Biochemist: How does a helical binder grip a site made mostly of loops, where prolines and aromatic rings lie among acidic side chains and exposed backbone? The target is a MIP18 family-like domain-containing protein from Actinomycetota, and the starting design is a 64-residue minibinder.

Target: MSEETTEGTRPSDLVRDTLPDEESTPQPDQGSAPTVSLPTVDDVVEAMKDVIDPELMVNVVDLGLVYGIQIDDDANVTIDMTLTSPTCPLTDRLEYDTQTVLEGIVNSVAINWVWLPPWGLERITPDGRQQLQAIGFNV

Starting binder: PPAFRSREERERNLTLLRIFGERLLFDIEQAARQPSGEHVEAVRRSYEEFRDHARDFLERLAAQ

Structural biologist: It has to cover the nonpolar surfaces while finding partners for the polar groups, and it brings two helices to the job. All structures and outcomes here are computed predictions, not laboratory measurements.

Biochemist: Would the R45V mutation, in the binder's second helix, hurt its grip?

Structural biologist: No, it is predicted to improve it. Arg45 rests against the target's Pro118 and forms a salt bridge with its Glu122. Valine gives up the bridge and keeps the proline contact, suggesting that a compact nonpolar group suits this spot. This variant becomes the incumbent, the best design so far, on which further mutations are made.

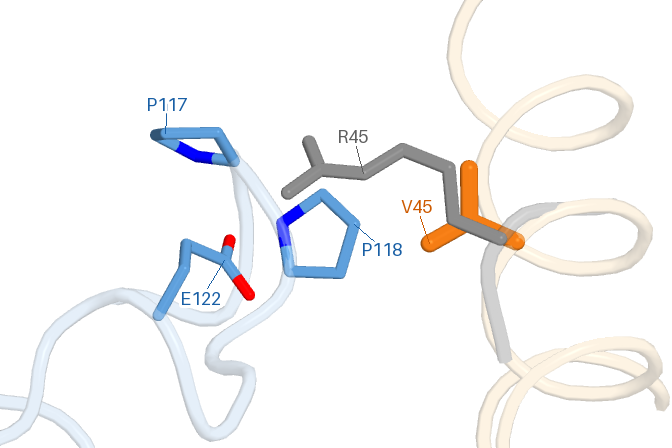
R45V beside target Pro117, Pro118 and Glu122, with the old side chain gray, the new one orange and target residues blue. Dashes in these pictures mark polar contacts in a single prediction; some don't hold up in repeat predictions, and the text doesn't count them.

Biochemist: What is the net effect of E22D in the first helix together with E49W in the second?

Structural biologist: A net loss in predicted binding. Asp22 preserves the hydrogen bond to target Ser85. Glu49 bonds to the backbone of target Leu121, near the like-charged Glu122, whereas Trp49 lies against target Gly120 and Glu122. Binder Arg18 also loses its salt bridge to target Glu55. Neither mutation can be blamed alone, and both are dropped.

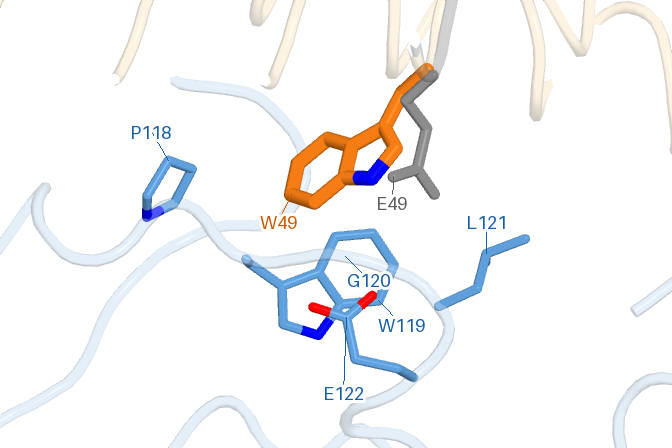
E49W with target Pro118, Trp119, Gly120, Leu121 and Glu122.

Biochemist: Does L24F weaken or strengthen the grip?

Structural biologist: Neither, the modelled grip is essentially unchanged. This first-helix position has no lasting contact with the target as leucine or phenylalanine, so the ring presumably has nothing to engage. A tie leaves the incumbent in place.

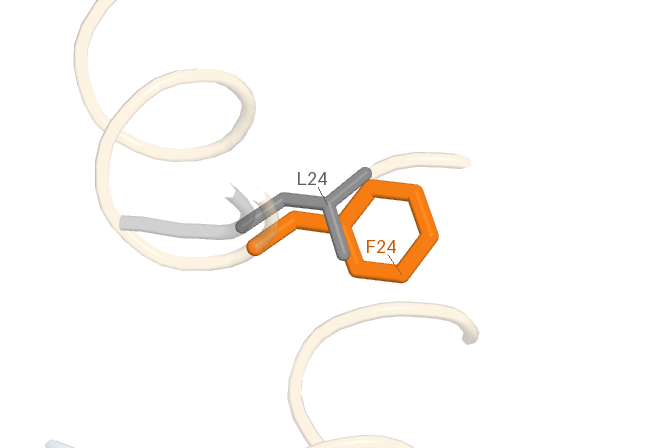
L24F, with no target residue near enough to draw.

Biochemist: Would A31L help or hurt the interaction?

Structural biologist: Neither, really, in the prediction. Farther along the same helix, neither alanine nor the larger leucine settles against the target. Ala31 stays.

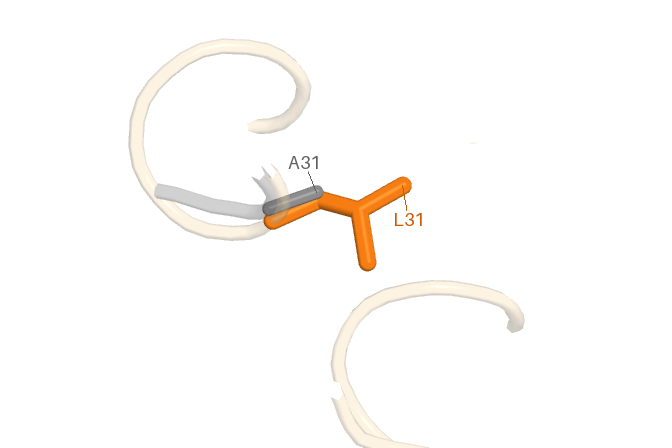
A31L, with no target residue within drawing range.

Biochemist: Would the R18N variant hurt the binder's hold?

Structural biologist: Yes, it is expected to weaken binding. From the first helix, Arg18 forms that salt bridge with target Glu55, and the shorter, neutral asparagine loses it. Binder Glu22 also ends up close to Glu55, so the arginine may be offsetting a cluster of negative charge. It is kept.

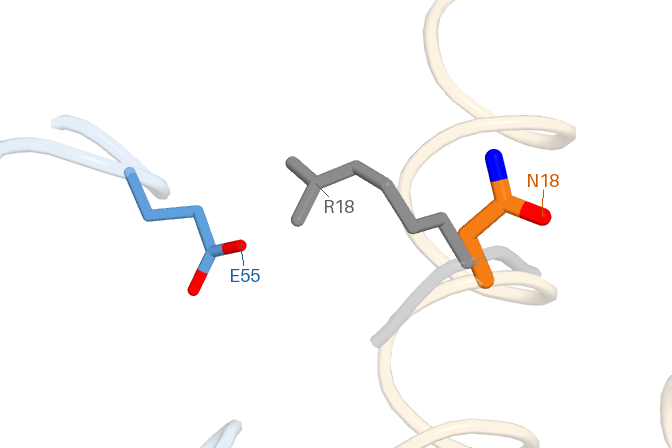
R18N with target Glu55.

Biochemist: What is the net effect of altering the incumbent with R12I?

Structural biologist: A large loss in computed binding. Arg12, early in the first helix, lies along target Met57, Gly136 and Phe137 and hydrogen-bonds to the backbone of Ile135. Isoleucine retains only the Phe137 contact. A short, branched side chain seems unable to span this stretch, and Arg12 remains.

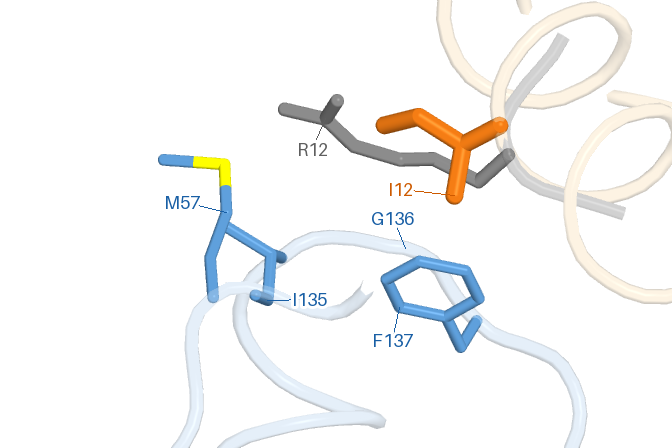
R12I with target Met57, Ile135, Gly136 and Phe137.

Biochemist: Does E22T weaken the grip or strengthen it?

Structural biologist: Neither, the predicted grip is much the same. Glutamate hydrogen-bonds to target Ser85, while threonine simply sits against it. That suggests the bond and the negative charge together bring little net benefit. The mutation is not carried forward.

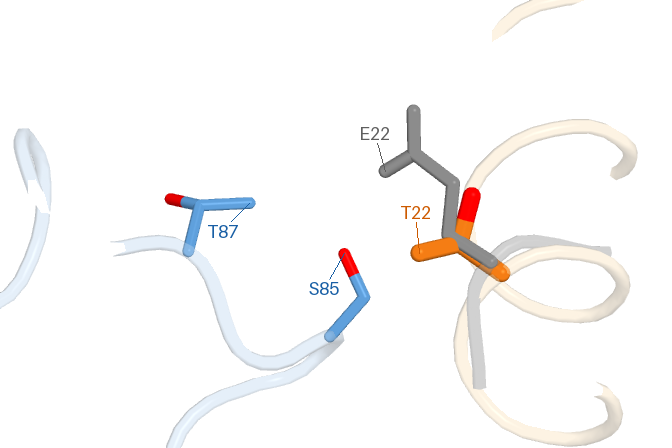
E22T with target Ser85 and Thr87.

Biochemist: Would R60L, late in the second helix, help or hurt?

Structural biologist: Hurt, according to the prediction, so Arg60 stays. Both arginine and leucine only graze target Asn138. Elsewhere, binder Glu9 picks up target Gly136 and binder Arg12 leaves target Met57, but these shifts don't clearly explain the loss.

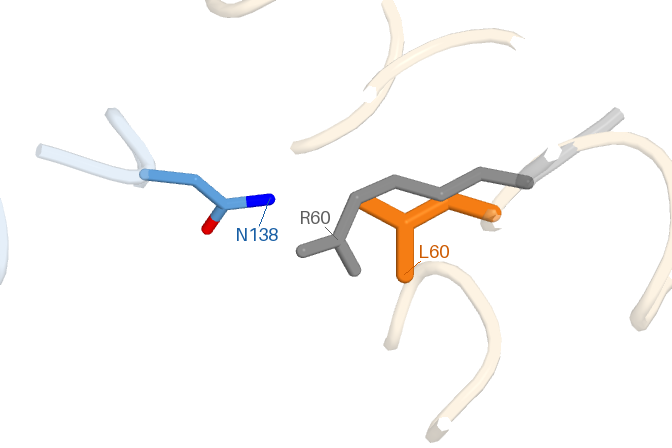
R60L with target Asn138.

Biochemist: Would L16I, in the first helix, hurt the grip?

Structural biologist: Yes, modelled binding weakens. Leu16 lightly brushes target Leu121, Phe137, Asn138 and Val139. Isoleucine settles onto Phe137, but binder Asn13 and Glu49 lose their hydrogen bonds to the target backbone at Asn138 and Leu121, respectively. Branching closer to the helix may disturb how the binder sits. Leucine is retained.

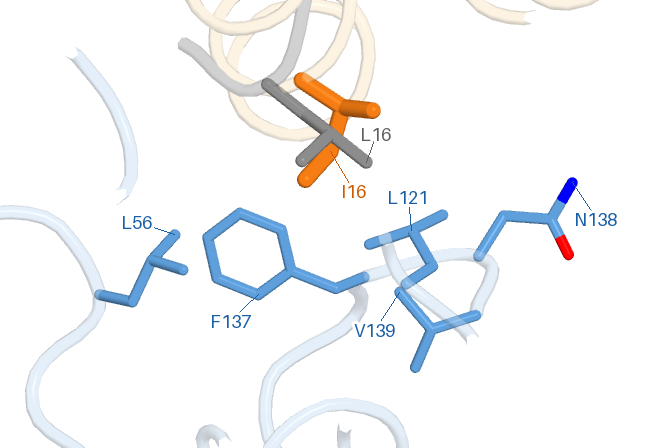
L16I with target Leu56, Leu121, Phe137, Asn138 and Val139.

Biochemist: What is the net effect of pairing E22D with Q34E?

Structural biologist: A predicted net loss, and the pair is discarded. Asp22 still bonds to target Ser85, and position 34, in a binder loop, has no stable target contact with either side chain. Binder Glu49 loses its bond to the backbone of target Leu121, though nothing shows which mutation is responsible.

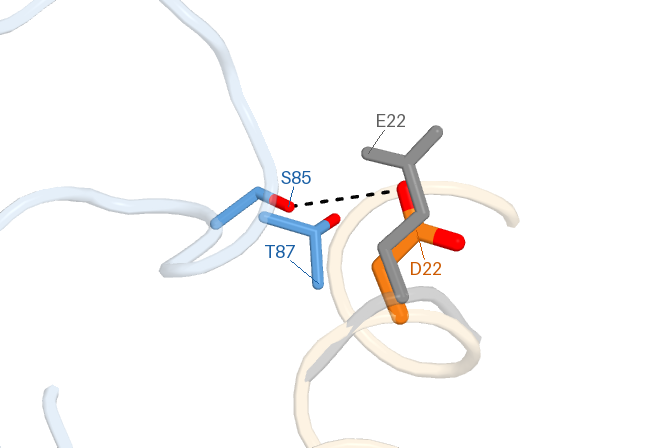
E22D with target Ser85 and Thr87.

Biochemist: Does N13S weaken or strengthen the hold?

Structural biologist: Neither, the computed hold is about the same. Asn13, in the first helix, bonds to the backbone of target Gly136 and Asn138 and nestles against Phe137 and Asn138. Serine maintains none of this, so the contacts don't explain the tie. Asn13 stays, but a well-connected residue is not necessarily indispensable.

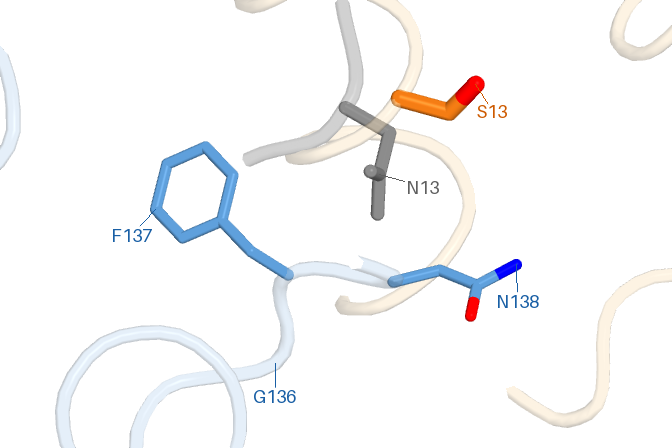
N13S with target Gly136, Phe137 and Asn138.

Biochemist: Would R12F help or hurt the interaction?

Structural biologist: Hurt, and badly, in the prediction. The ring covers target Ile135, Gly136 and Phe137, but loses Met57 and cannot donate arginine's hydrogen bond to the Ile135 backbone. Binder Glu9 also loses its bond to target Asn138. Nonpolar contact alone appears insufficient around here, so the incumbent stands.

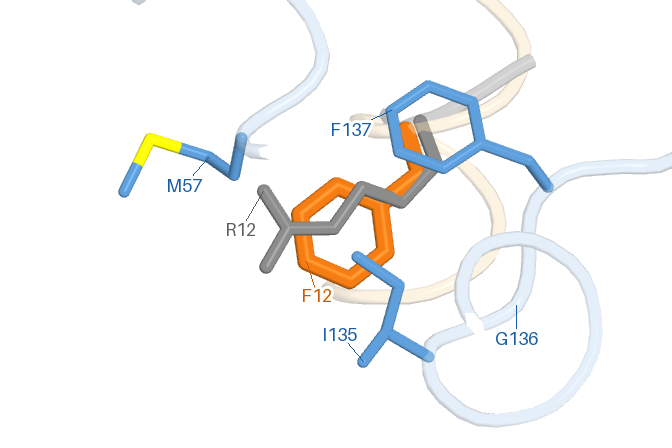
R12F with target Met57, Ile135, Gly136 and Phe137.

Biochemist: Would a variant with E49W and H53I, both in the second helix, hurt the grip?

Structural biologist: No, it is predicted to improve it, and this becomes the incumbent. Trp49 trades glutamate's bond to the target backbone for contact across Gly120, Leu121 and Glu122, plus a hydrogen bond to Glu122. Ile53, like the histidine, only skims target Leu121. Covering that surface while removing charge repulsion may help, but E49W also belonged to a losing pair with E22D, so the credit goes to the combination.

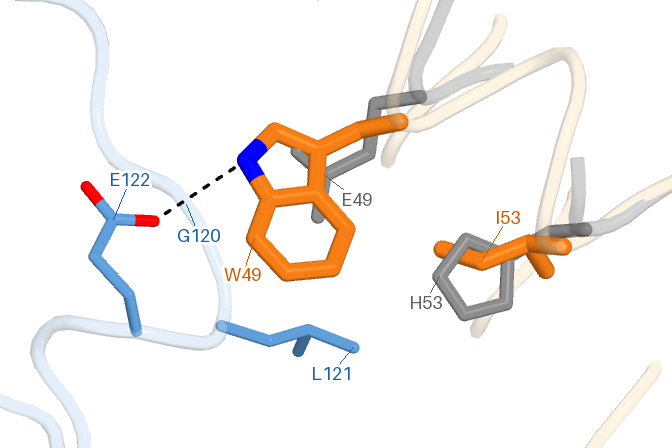
E49W and H53I with target Gly120, Leu121 and Glu122.

Biochemist: What is the net effect of E22D alone on this incumbent?

Structural biologist: No net effect is predicted, and Glu22 stays. The shorter aspartate loses the hydrogen bond to target Ser85 but also escapes the nearby charge of target Glu55, and these changes may cancel. Since the background has changed, this doesn't settle its role in the earlier pairs.

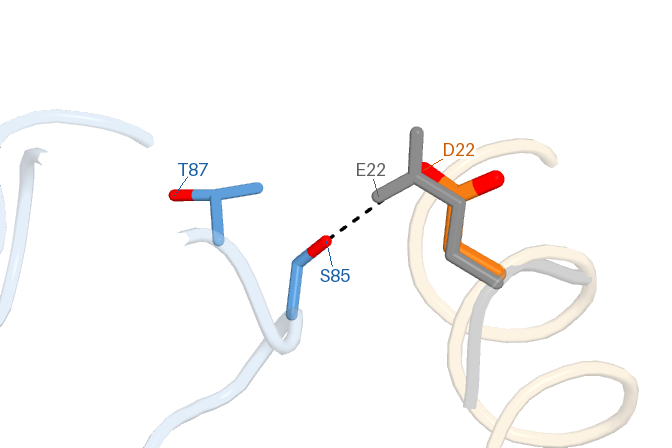
E22D beside target Ser85 and Thr87.

Biochemist: Does D27S, in the first helix, weaken or strengthen the grip?

Structural biologist: It strengthens the modelled grip and joins the incumbent. Asp27 has only a glancing contact with target Pro118, and serine has no persistent one. However, binder Arg23, a helical turn away, gains a hydrogen bond to the backbone of target Thr84 and closes against Thr84 and Trp119. Removing a neighbouring acid may free the arginine to engage the target.

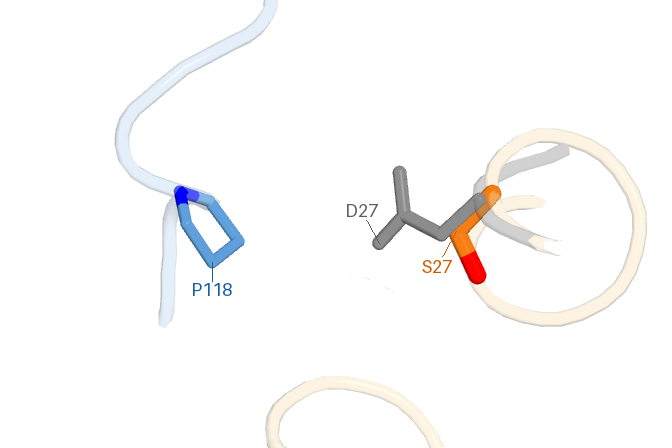
D27S with target Pro118.

Biochemist: Would F26H, next door, help or hurt?

Structural biologist: Neither, really, as computed. Histidine lies against target Pro86 and Trp115 just as phenylalanine does, which suggests that either flat ring can serve. Phe26 is kept.

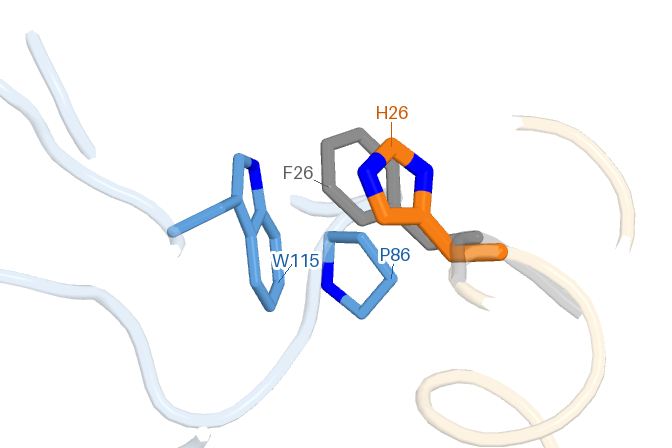
F26H with target Pro86 and Trp115.

Biochemist: Would A31L together with W49H hurt the hold?

Structural biologist: No, binding is expected to hold steady. Leu31 again finds no regular partner. His49 exchanges tryptophan's spread over target Gly120, Leu121 and Glu122 for a hydrogen bond to Glu122, which may compensate. Neither mutation is adopted.

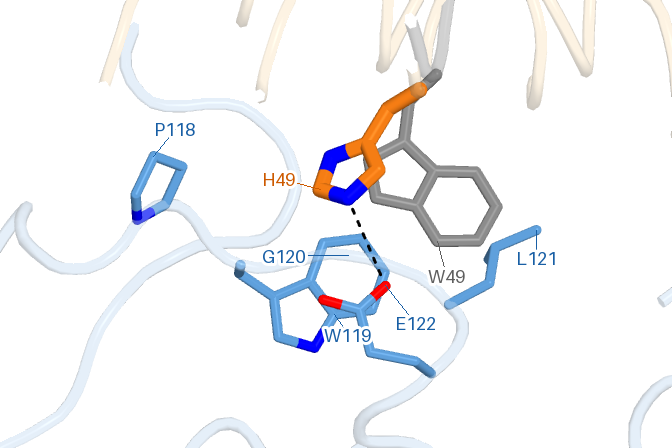
W49H with target Pro118, Trp119, Gly120, Leu121 and Glu122.

Biochemist: What is the net effect of F4V with R60E?

Structural biologist: A large net loss in predicted binding. Phe4, in the binder's opening loop, brushes target Asn138, and Arg60 now rests against it. Neither replacement keeps that contact. Binder Glu9 also loses its bond to Asn138, and binder Asn13 lets go of target Gly136 and Phe137. This whole end of the interface seems to loosen, though the mutations' shares can't be separated. Both are rejected.

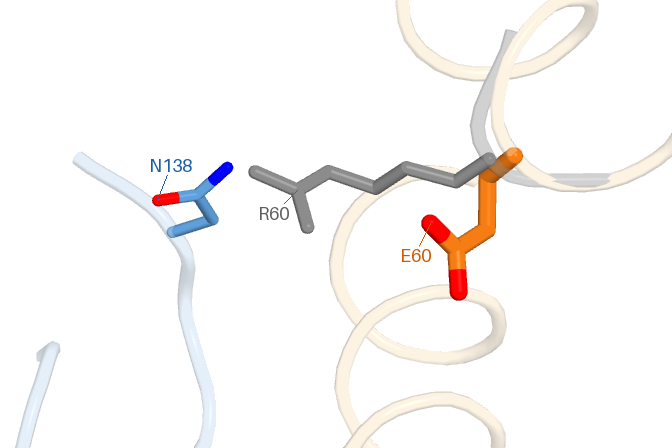
R60E with target Asn138.

Biochemist: Does E9N with R12M weaken or strengthen the grip?

Structural biologist: Neither, the predicted grip is essentially unchanged, so the incumbent stays. Met12 loses the bond to the backbone of target Ile135 but still lies along Gly136 and Phe137. Asn9 keeps a bond to target Asn138 and adds one to the Gly136 backbone. Arginine is therefore replaceable in this setting. Flexible methionine may fit where isoleucine and phenylalanine don't, or Asn9 may make up the difference.

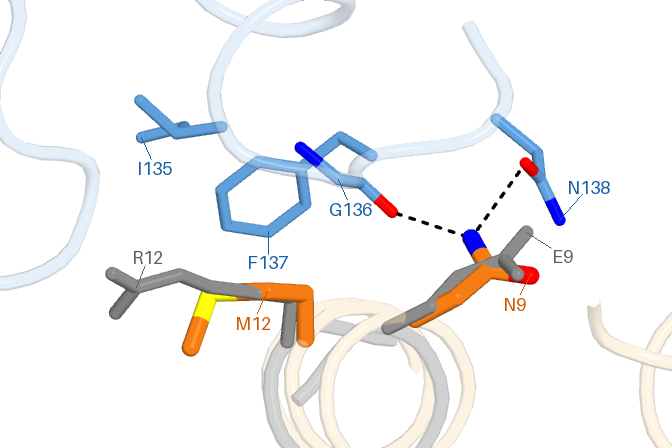
R12M and E9N with target Ile135, Gly136, Phe137 and Asn138.

Biochemist: Which design comes out best overall?

Structural biologist: The one carrying D27S, R45V, E49W and H53I. Its predicted binding is far better than the starting design's, and its interface is modelled with confidence.

Final binder: PPAFRSREERERNLTLLRIFGERLLFSIEQAARQPSGEHVEAVRVSYEWFRDIARDFLERLAAQ

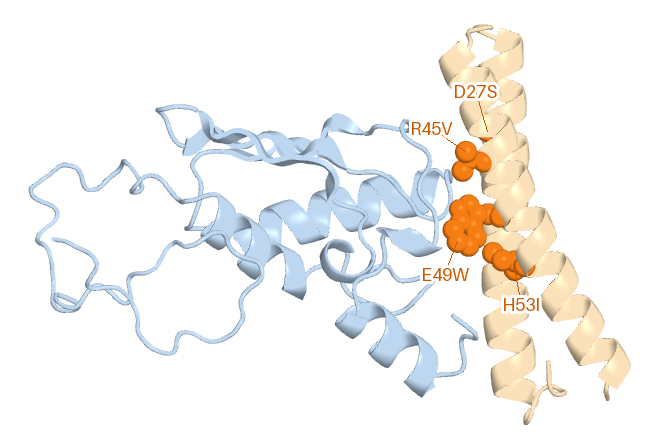
The final complex, with the target pale blue, the binder pale orange and the side chains changed from the start as orange spheres.

Biochemist: So what does this target want from a binder?

Structural biologist: The predictions favor a first helix that combines close packing with hydrogen bonds to the target's backbone. Against target Ile135 to Asn138, that means a long, flexible side chain at binder position 12, either arginine or methionine accompanied by Asn9, and leucine at 16. Binder Arg23 bonds to the backbone of target Leu83 and Thr84, with serine preferred over aspartate nearby at 27, and a ring at 26 covers target Pro86 and Trp115. Binder Ile19 and Phe20 add nonpolar contact around target Leu56 and Trp119, respectively, though neither they nor Arg23 are varied.

On the second helix, the predictions favor compact valine at 45 against target Pro118, a ring that can donate a hydrogen bond at 49 beside target Glu122, accompanied by Ile53, and arginine at 60 near target Asn138. They disfavor isoleucine or phenylalanine at 12, isoleucine at 16, asparagine in place of Arg18, leucine at 60 and the F4V and R60E pair. Positions 13 and 22 tolerate the single mutations tried, although both pairs containing Asp22 fare worse, and extra bulk at 24 or 31, away from the target, brings no predicted gain.